# Designing a nanobody against a Dialister lipoyl-binding protein

The target is a lipoyl-binding domain-containing protein from Dialister.

Target sequence: MKNWQKAGLAAAAALLMAMPAEAAEVSQNAVLSGKVTSVVEVNTPVKEGQVLATVDSLVGPVPAVRADTDGVVTKVLVVKGQQINKQDAVAVIETK

Starting nanobody, numbered sequentially along the chain: QVQLQESGGGLVQPGGSLRLSCAASGFTFDLSFMYWVRQAPEKGLEWVSTIDYDGDNTYYKDSVKGRFTVSRDNAKNTLYLQMNSLKPEDAAQYYCAKDGYSRSSLLQLLGSRGQGTQVTVSS

The predicted pose of the binder on its target:
């Protein structure tokens, strides 16, 4: 995949870096690399540990991002089919 | 602590059926993806099946599709594998495993597994 102009990962990272730290919004980052097979929708209430995104693997979809705390998803920074890497920001939750 | 205990293995003839169970405790079962893996003598671990946290989505190694069915009962914290049309190549020690958080790969999930249950298919 050679869509460097999209540089989606870089644009998504830049957007996250602009966010106010005190807005009670917390970035949820990938712990695995892979192609996104599912991702949570904006406005979804979540609990700590809940899967926010999966990536494909030789064993089917595997969890790649989990909520660090209870909250509500306010932003989703990736789409199904997108390649993500470890530590990429994938979603933002607003904590209770 | 995480505890997983497999049961239901045994000796069957080719074409036979077995139902494996995996009793789970020590973690939030209904927030976890669960896996079946197997290991035959002199072979590495082989992935068999995956089921998402609520059971809505299931995944299978190609060689077992249509013959094996993974399911879960979240009220009983139990994972199942229904194995039909068993073949000699299905003979193995079968393990269940839960997902991990930061290093989820099939090879790393076995740190949270029981002793397994033996499936033997005699010709």
């Amino acid at each position: 995949m050679k869509n460097w102009q999209k540089a989606g990962l870089a644009a998504a990272a830049a957007l996250l870096m602009a966010m106010p730290a005190e807005a009670a919004e917390v970035s949820q980052n990938a712990v695995l690399s892979g192609k996104v097979t599912s991702v949570v929708e904006v406005n979804t209430p979540v609990k700590e540990g809940q899967v926010l995104a999966t990536v494909d693997s030789l064993v089917g979809p595997v969890p790649a991002v989990r909520a660090d705390t209870d909250g509500v998803v306010t932003k989703v920074l990736v789409v199904k089919g997108q390649q993500i890497n470890k530590q990429d920001a994938v979603a933002v939750i607003e904590t209770k | 602590q995480v505890q997983l205990q497999e049961s239901g293995g045994g000796l069957v003839q080719p074409g036979g059926s077995l139902r494996l169970s995996c009793a789970a405790s020590g973690f939030t079962f209904d927030l976890s993806f669960m896996y079946w893996v197997r290991q035959a003598p002199e072979k590495g671990l082989e992935w068999v099946s995956t089921i998402d946290y609520d059971g809505d989505n299931t995944y299978y190694k190609d060689s077992v599709k249509g013959r094996f069915t993974v399911s879960r009962d979240n009220a009983k914290n139990t994972l199942y594998l229904q194995m039909n049309s068993l073949k000699p190549e299905d003979a193995a020690q079968y393990y269940c495993a839960k997902d991990g958080y930061s290093r989820s790969s099939l090879l790393q999930l076995l740190g949270s597994r029981g002793q397994g249950t033996q499936v033997t298919v005699s010709s």

Every structure and change in binding described here is a computational prediction, not an experimental observation.

## Around the target's Val59 and Arg66

The first round changes the binder's Tyr35 to Lys and Asp99 to Tyr. Tyr35, in CDR1, rests against the target's Val59, while Asp99, in CDR3, touches the target's Pro63 and forms a salt bridge with its Arg66. How does predicted affinity change?

It falls sharply, and the starting design stays. No reliable pose emerges, but the likely costs are a lost salt bridge and a charge beside a nonpolar valine.

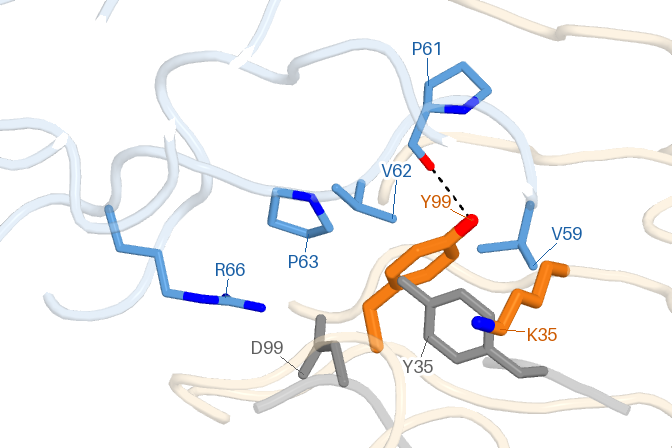
Tyr35 to Lys and Asp99 to Tyr, with old side chains gray, new ones orange, and target Val59, Pro63 and Arg66 among the blue residues. The close-ups each come from a single predicted structure, whose polar contacts are dashed; some don't hold up in repeat predictions, and the text doesn't count them.

The binder's Leu31 hydrogen-bonds through its backbone to target Arg66. Is a variant with Leu31 to Ile and the salt-bridging Asp99 to Pro predicted to bind worse than the start?

Yes, far worse, and its placement is uncertain. Isoleucine could keep a backbone bond, so suspicion falls on proline, which removes the charge and constrains the loop.

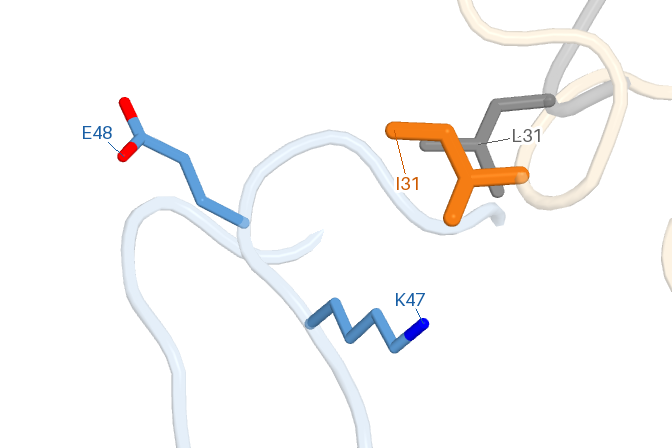
Leu31 to Ile, beside target Lys47 and Glu48.

The binder's Tyr59, in CDR2, lies against target Pro61, and Tyr35 meets target Val59. Does changing Tyr35 to Phe and Tyr59 to Ile do anything to predicted binding?

Yes, it weakens it, leaving no dependable pose. Aromatic rings often stack well on proline, so losing the ring at 59 may matter, though neither replacement is tested alone.

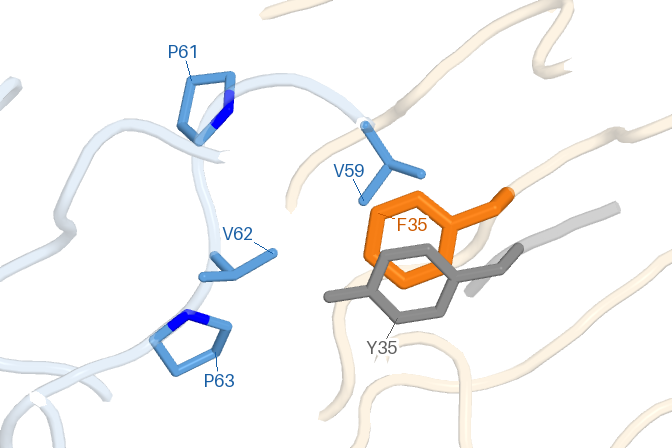
Tyr35 to Phe, with target Val59, Pro61, Val62 and Pro63.

## The target strand around Pro61

The binder's Phe33, in CDR1, covers target Val51, Thr54, Pro61 and Pro63, and Tyr101, in CDR3, leans on target Val31 and Arg66. Would one expect weaker binding from Phe33 to Met with Tyr101 to Gly?

Yes, much weaker binding is expected than for the start. The variant cannot be placed reliably, but removing both rings probably strips away much of the contact surface.

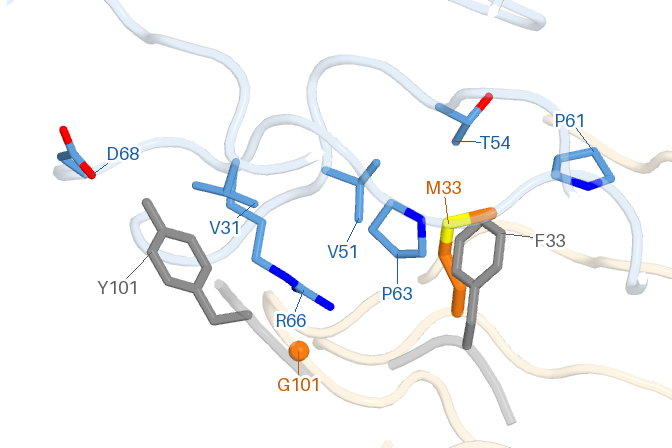
Phe33 to Met and Tyr101 to Gly, with target Val31, Val51, Thr54, Pro61, Pro63 and Arg66.

In CDR2, the binder's Thr50 hydrogen-bonds to the backbone of target Val59, near where binder Tyr59 meets target Pro61. Is Thr50 to Val with Tyr59 to Thr an upgrade?

No, it is a predicted downgrade with an unsettled pose. Valine has threonine's shape without its hydroxyl, so it cannot make that bond, and the short threonine at 59 may not reach the proline.

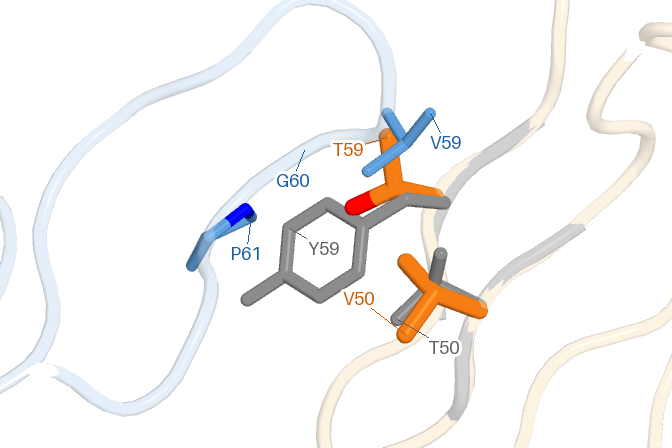
Thr50 to Val and Tyr59 to Thr, laid onto the earlier pose beside target Val59, Gly60 and Pro61.

The next round combines Phe33 to Met with Tyr59 to Thr, replacing both binder rings that touch target Pro61. Would this variant lose grip?

Yes, its predicted grip loosens, and the start remains the best design so far. There is no trustworthy pose, but the result fits a preference for flat rings around this proline.

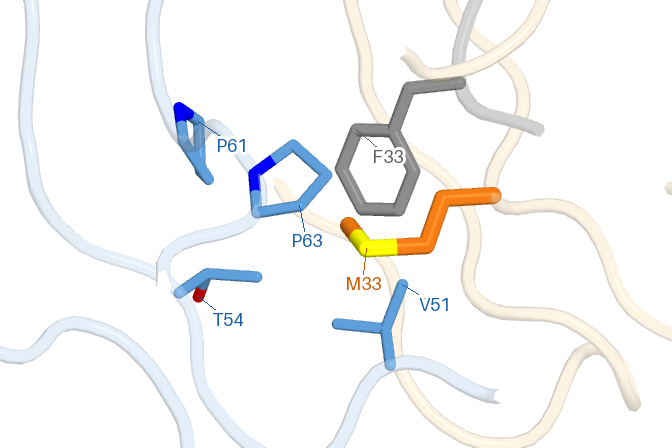
Phe33 to Met, facing target Val51, Thr54, Pro61 and Pro63.

## CDR3 and CDR1 at the target's loops

In CDR3, Ser102 has no consistent contact with the target, and Arg103 sits near the target's Lys86, another positive charge. What happens to predicted affinity with Ser102 to Asp and Arg103 to Phe?

It rises, and both replacements are carried forward. Asp102 now touches target Leu32 and Phe103 settles against target Val59 and Val62, although binder Tyr101 leaves target Val31 and Arg66. Trading charge repulsion for nonpolar contact is a plausible cause, but the credit belongs to the pair.

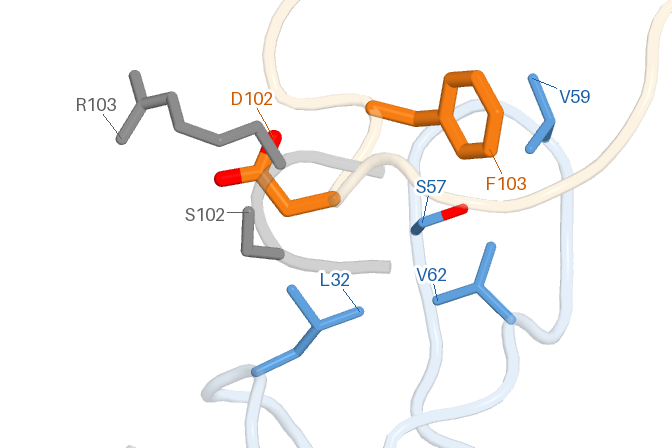
Ser102 to Asp and Arg103 to Phe, with the old binder laid onto the new pose near target Leu32, Ser57, Val59 and Val62.

The binder's Tyr35 still rests on target Val59. Is a variant with only Tyr35 to His worse at binding than the best design so far?

Yes, it is predicted to be far worse, with no convincing pose. The more polar histidine ring is probably a poor partner for valine's methyl groups.

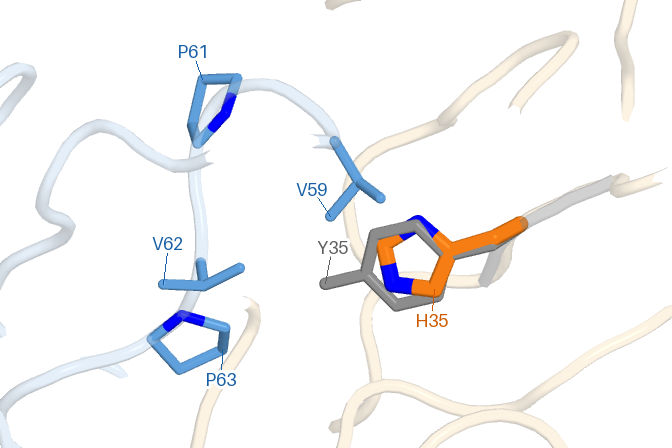
Tyr35 to His, laid onto the earlier pose by target Val59, Pro61, Val62 and Pro63.

At that same contact with target Val59, does Tyr35 to Ile affect binding at all?

Yes, it greatly strengthens predicted binding, and it is kept. Ile35 holds the valine contact, while binder Phe33 gains target Val62 and binder Phe103 forms a backbone-to-backbone hydrogen bond with target Leu58. A compact, nonpolar side chain may let the surrounding surfaces fit more closely.

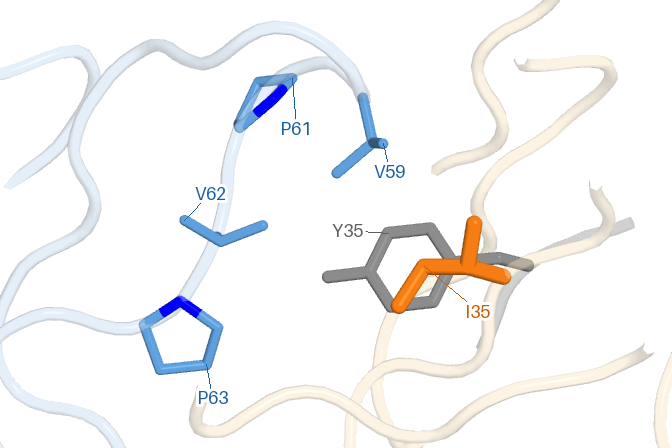
Tyr35 to Ile, with target Val59, Pro61, Val62 and Pro63.

The binder's Leu31 now touches target Gly49 as well as bonding to target Arg66, the salt-bridge partner of binder Asp99. Would one anticipate poorer binding from Leu31 to Tyr with Asp99 to Ser?

Yes, far poorer binding is anticipated, and the pose becomes uncertain. Serine cannot supply the negative charge, and tyrosine may crowd the loop around target Gly49.

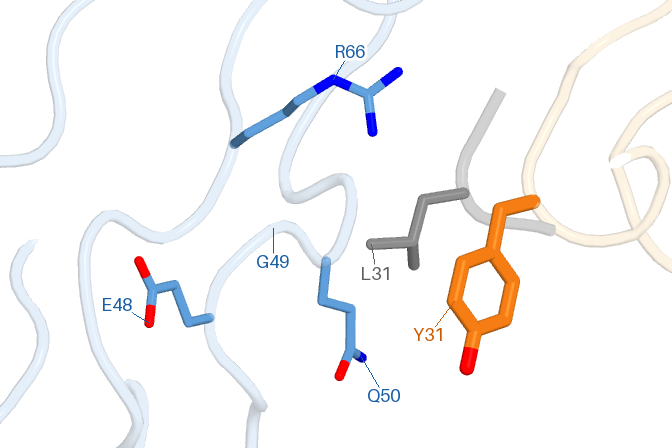
Leu31 to Tyr, near target Glu48, Gly49, Gln50 and Arg66.

The binder's Asp102 only grazes target Leu32 and Lys86, while Phe103 contacts target Val59 and Val62 and bonds to the backbone of target Leu58. Is Asp102 to Ser with Phe103 to Tyr an upgrade?

Yes, a predicted upgrade, and this becomes the best design so far. Ser102 just brushes target Leu32. Tyr103 lacks the backbone bond but spreads across target Leu32, Ser57, Val59 and Val62. Binder Tyr101 also regains target Val31, and binder Leu106 reaches target Leu58, so a broader CDR3 fit is the likely benefit.

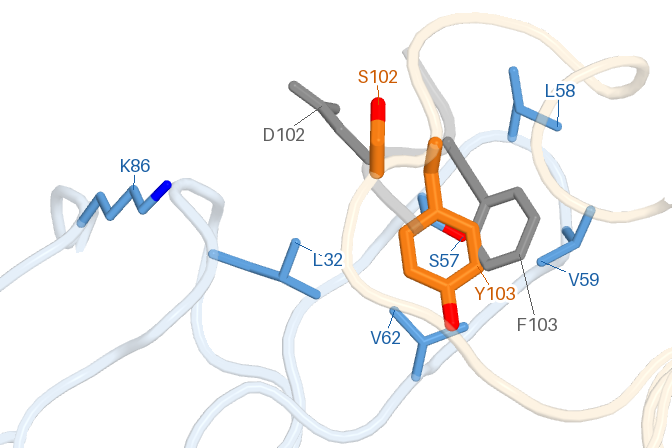
Asp102 to Ser and Phe103 to Tyr, with target Leu32, Ser57, Leu58, Val59, Val62 and Lys86.

Tyr103 to Phe removes only the hydroxyl from the binder ring lying across target Leu32, Ser57, Val59 and Val62. Would the nanobody lose grip?

Yes, its modelled grip loosens greatly, and no clear pose remains. With Ser102 alongside, the hydroxyl matters, perhaps because it suits the polar edge of the patch at target Ser57.

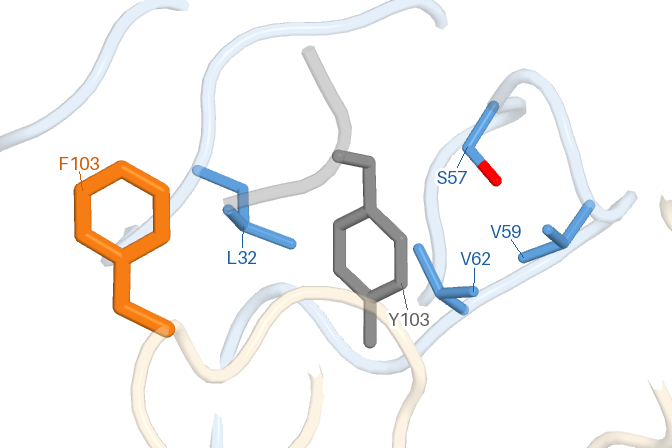
Tyr103 to Phe, laid onto the earlier pose against target Leu32, Ser57, Val59 and Val62.

## Along the target from Leu58 to Pro63

The binder's Phe33 now spans target Thr54, Pro61, Val62 and Pro63. How does predicted affinity respond to Phe33 to Leu?

It falls steeply, and the variant has no reliable placement. Leucine is also nonpolar, so the ring's breadth and flatness seem to be what this strand needs.

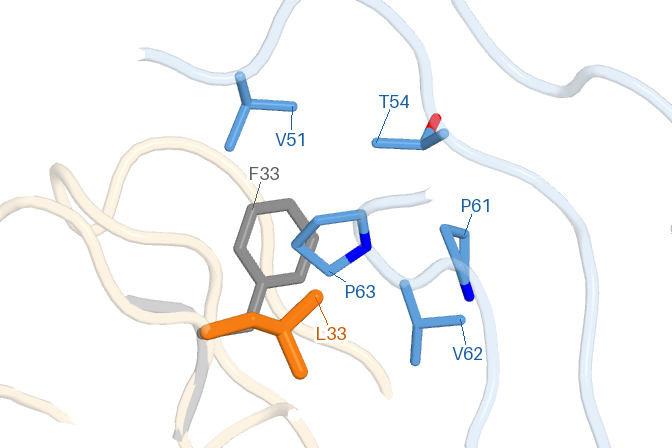
Phe33 to Leu, laid onto the earlier pose over target Thr54, Pro61, Val62 and Pro63.

The binder's Ile35 presses against target Val59, and Thr50 bonds to that valine's backbone. Is a variant with Ile35 to Met and Thr50 to Tyr a worse binder than the best design so far?

Yes, it is computed to be far worse, without a credible pose. Tyrosine is probably too long to preserve the hydrogen bond, and flexible methionine may fit less snugly, but their effects cannot be separated.

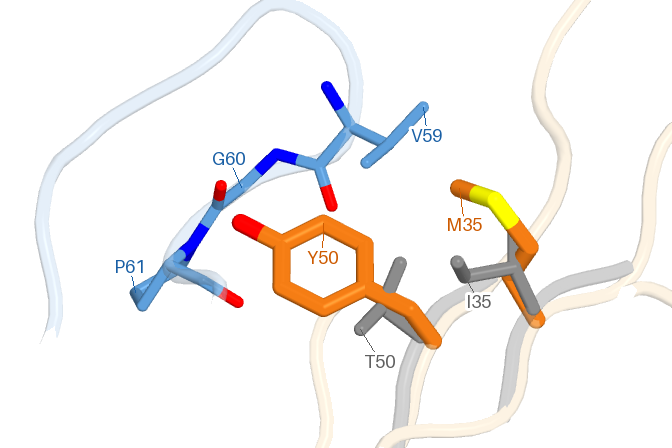
Ile35 to Met and Thr50 to Tyr, laid onto the earlier pose beside target Val59, Gly60 and Pro61.

The binder's Asp99 still meets target Pro63 and Arg66, while Ser104 skims target Leu58. Does Asp99 to Asn with Ser104 to Gly make any difference?

Yes, it greatly weakens predicted binding and leaves the pose in doubt. Asparagine resembles aspartate without the charge, which again points to the salt bridge, although glycine may also loosen CDR3.

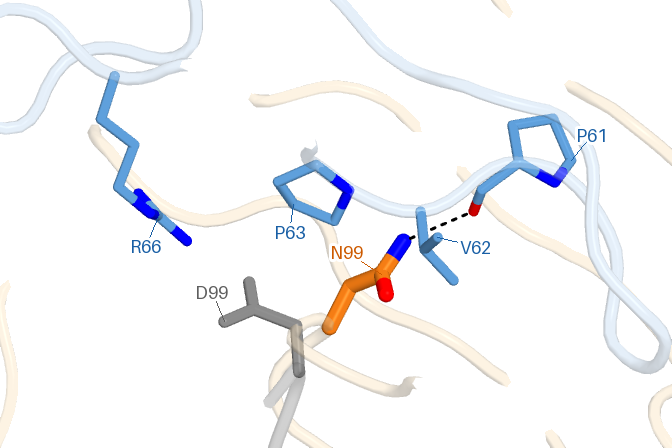
Asp99 to Asn, with target Pro61, Val62, Pro63 and Arg66.

## Near the target's Val51, Leu32 and Arg66

The binder's Tyr53, in CDR2, has no lasting target contact, and Ser102 only brushes target Leu32. Would one expect Tyr53 to Asp with Ser102 to Asp to bind less well?

No, better binding is expected, and both replacements are kept. Asp53 lightly touches target Val51, and Asp102 hardly engages target Leu32. These contacts do not explain the gain, though longer-range charge effects could contribute.

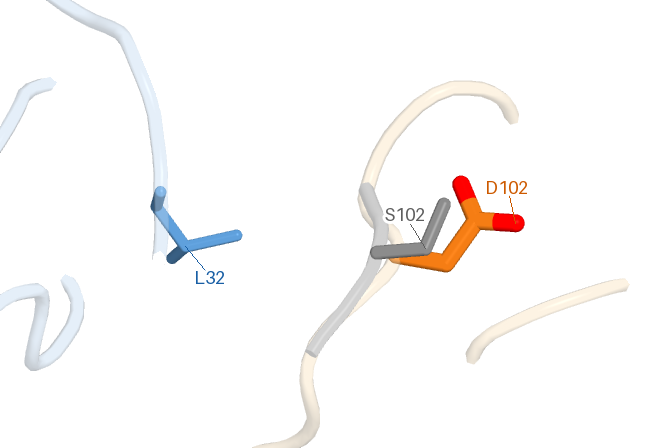
Ser102 to Asp, beside target Leu32.

The binder's Ser32 and Ser104 make only glancing contact with target Arg66 and Leu58, respectively. Is Ser32 to Lys with Ser104 to Asn an upgrade?

No, it is a predicted downgrade. Asn104 still just skims the leucine, while Lys32 puts a positive charge near the arginine, making repulsion the likelier cause.

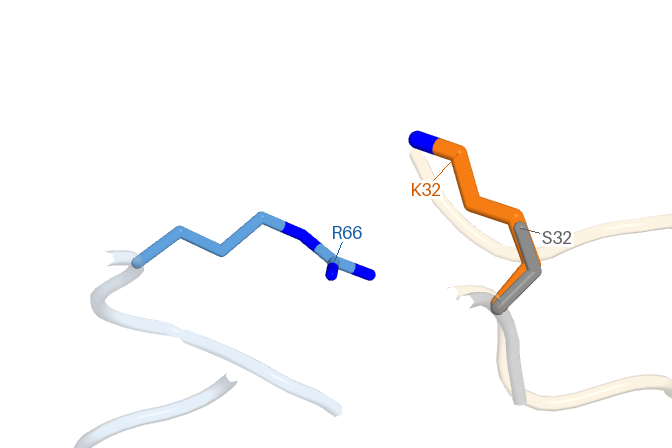
Ser32 to Lys, beside target Arg66.

This round tries Phe33 to Met alone, replacing the binder ring that covers target Thr54, Pro61, Val62 and Pro63. Would this variant lose grip?

Yes, its predicted grip is far looser, so Phe33 stays. Met33 keeps target Pro61, Val62 and Pro63 but loses Thr54, suggesting that a slender chain cannot cover the same surface as a ring.

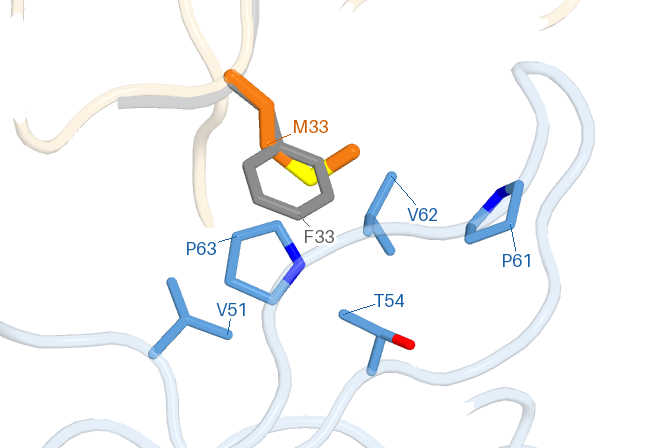
Phe33 to Met, with target Val51, Thr54, Pro61, Val62 and Pro63.

## The whole interface

The best design overall carries Tyr35 to Ile, Tyr53 to Asp, Ser102 to Asp and Arg103 to Tyr. It is predicted to bind far better than the start, with a confidently modelled interface.

Final sequence: QVQLQESGGGLVQPGGSLRLSCAASGFTFDLSFMIWVRQAPEKGLEWVSTIDDDGDNTYYKDSVKGRFTVSRDNAKNTLYLQMNSLKPEDAAQYYCAKDGYDYSSLLQLLGSRGQGTQVTVSS

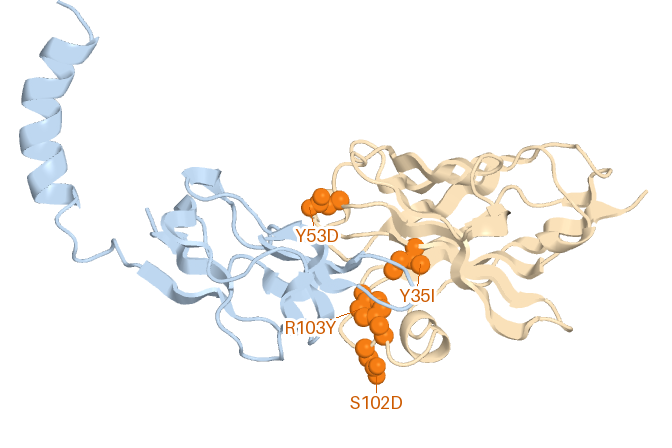
The final complex, with the target pale blue, the binder pale orange and side chains that differ from the start as orange spheres.

The predictions favor a binder that surrounds the target's Val59 with compact, nonpolar Ile35, the ring of Tyr103 and framework Trp47, while Thr50 and Trp47 hydrogen-bond to that valine's backbone. At binder position 103 they prefer tyrosine, hydroxyl included, which also reaches target Leu32, Ser57 and Val62.

Along the target's Pro61 to Pro63, they favor the binder's broad Phe33 ring and probably its Tyr59. Target Arg66 appears to want a negative charge at binder position 99 and a backbone bond from Leu31, although the evidence for binder positions 31, 50, 59 and 99 comes only from paired replacements. Aspartates at the binder's peripheral positions 53 and 102 are favored together.

The predictions discourage leucine or methionine at binder position 33, histidine at 35, an uncharged residue at 99, and positive charges near the target's Arg66 or Lys86.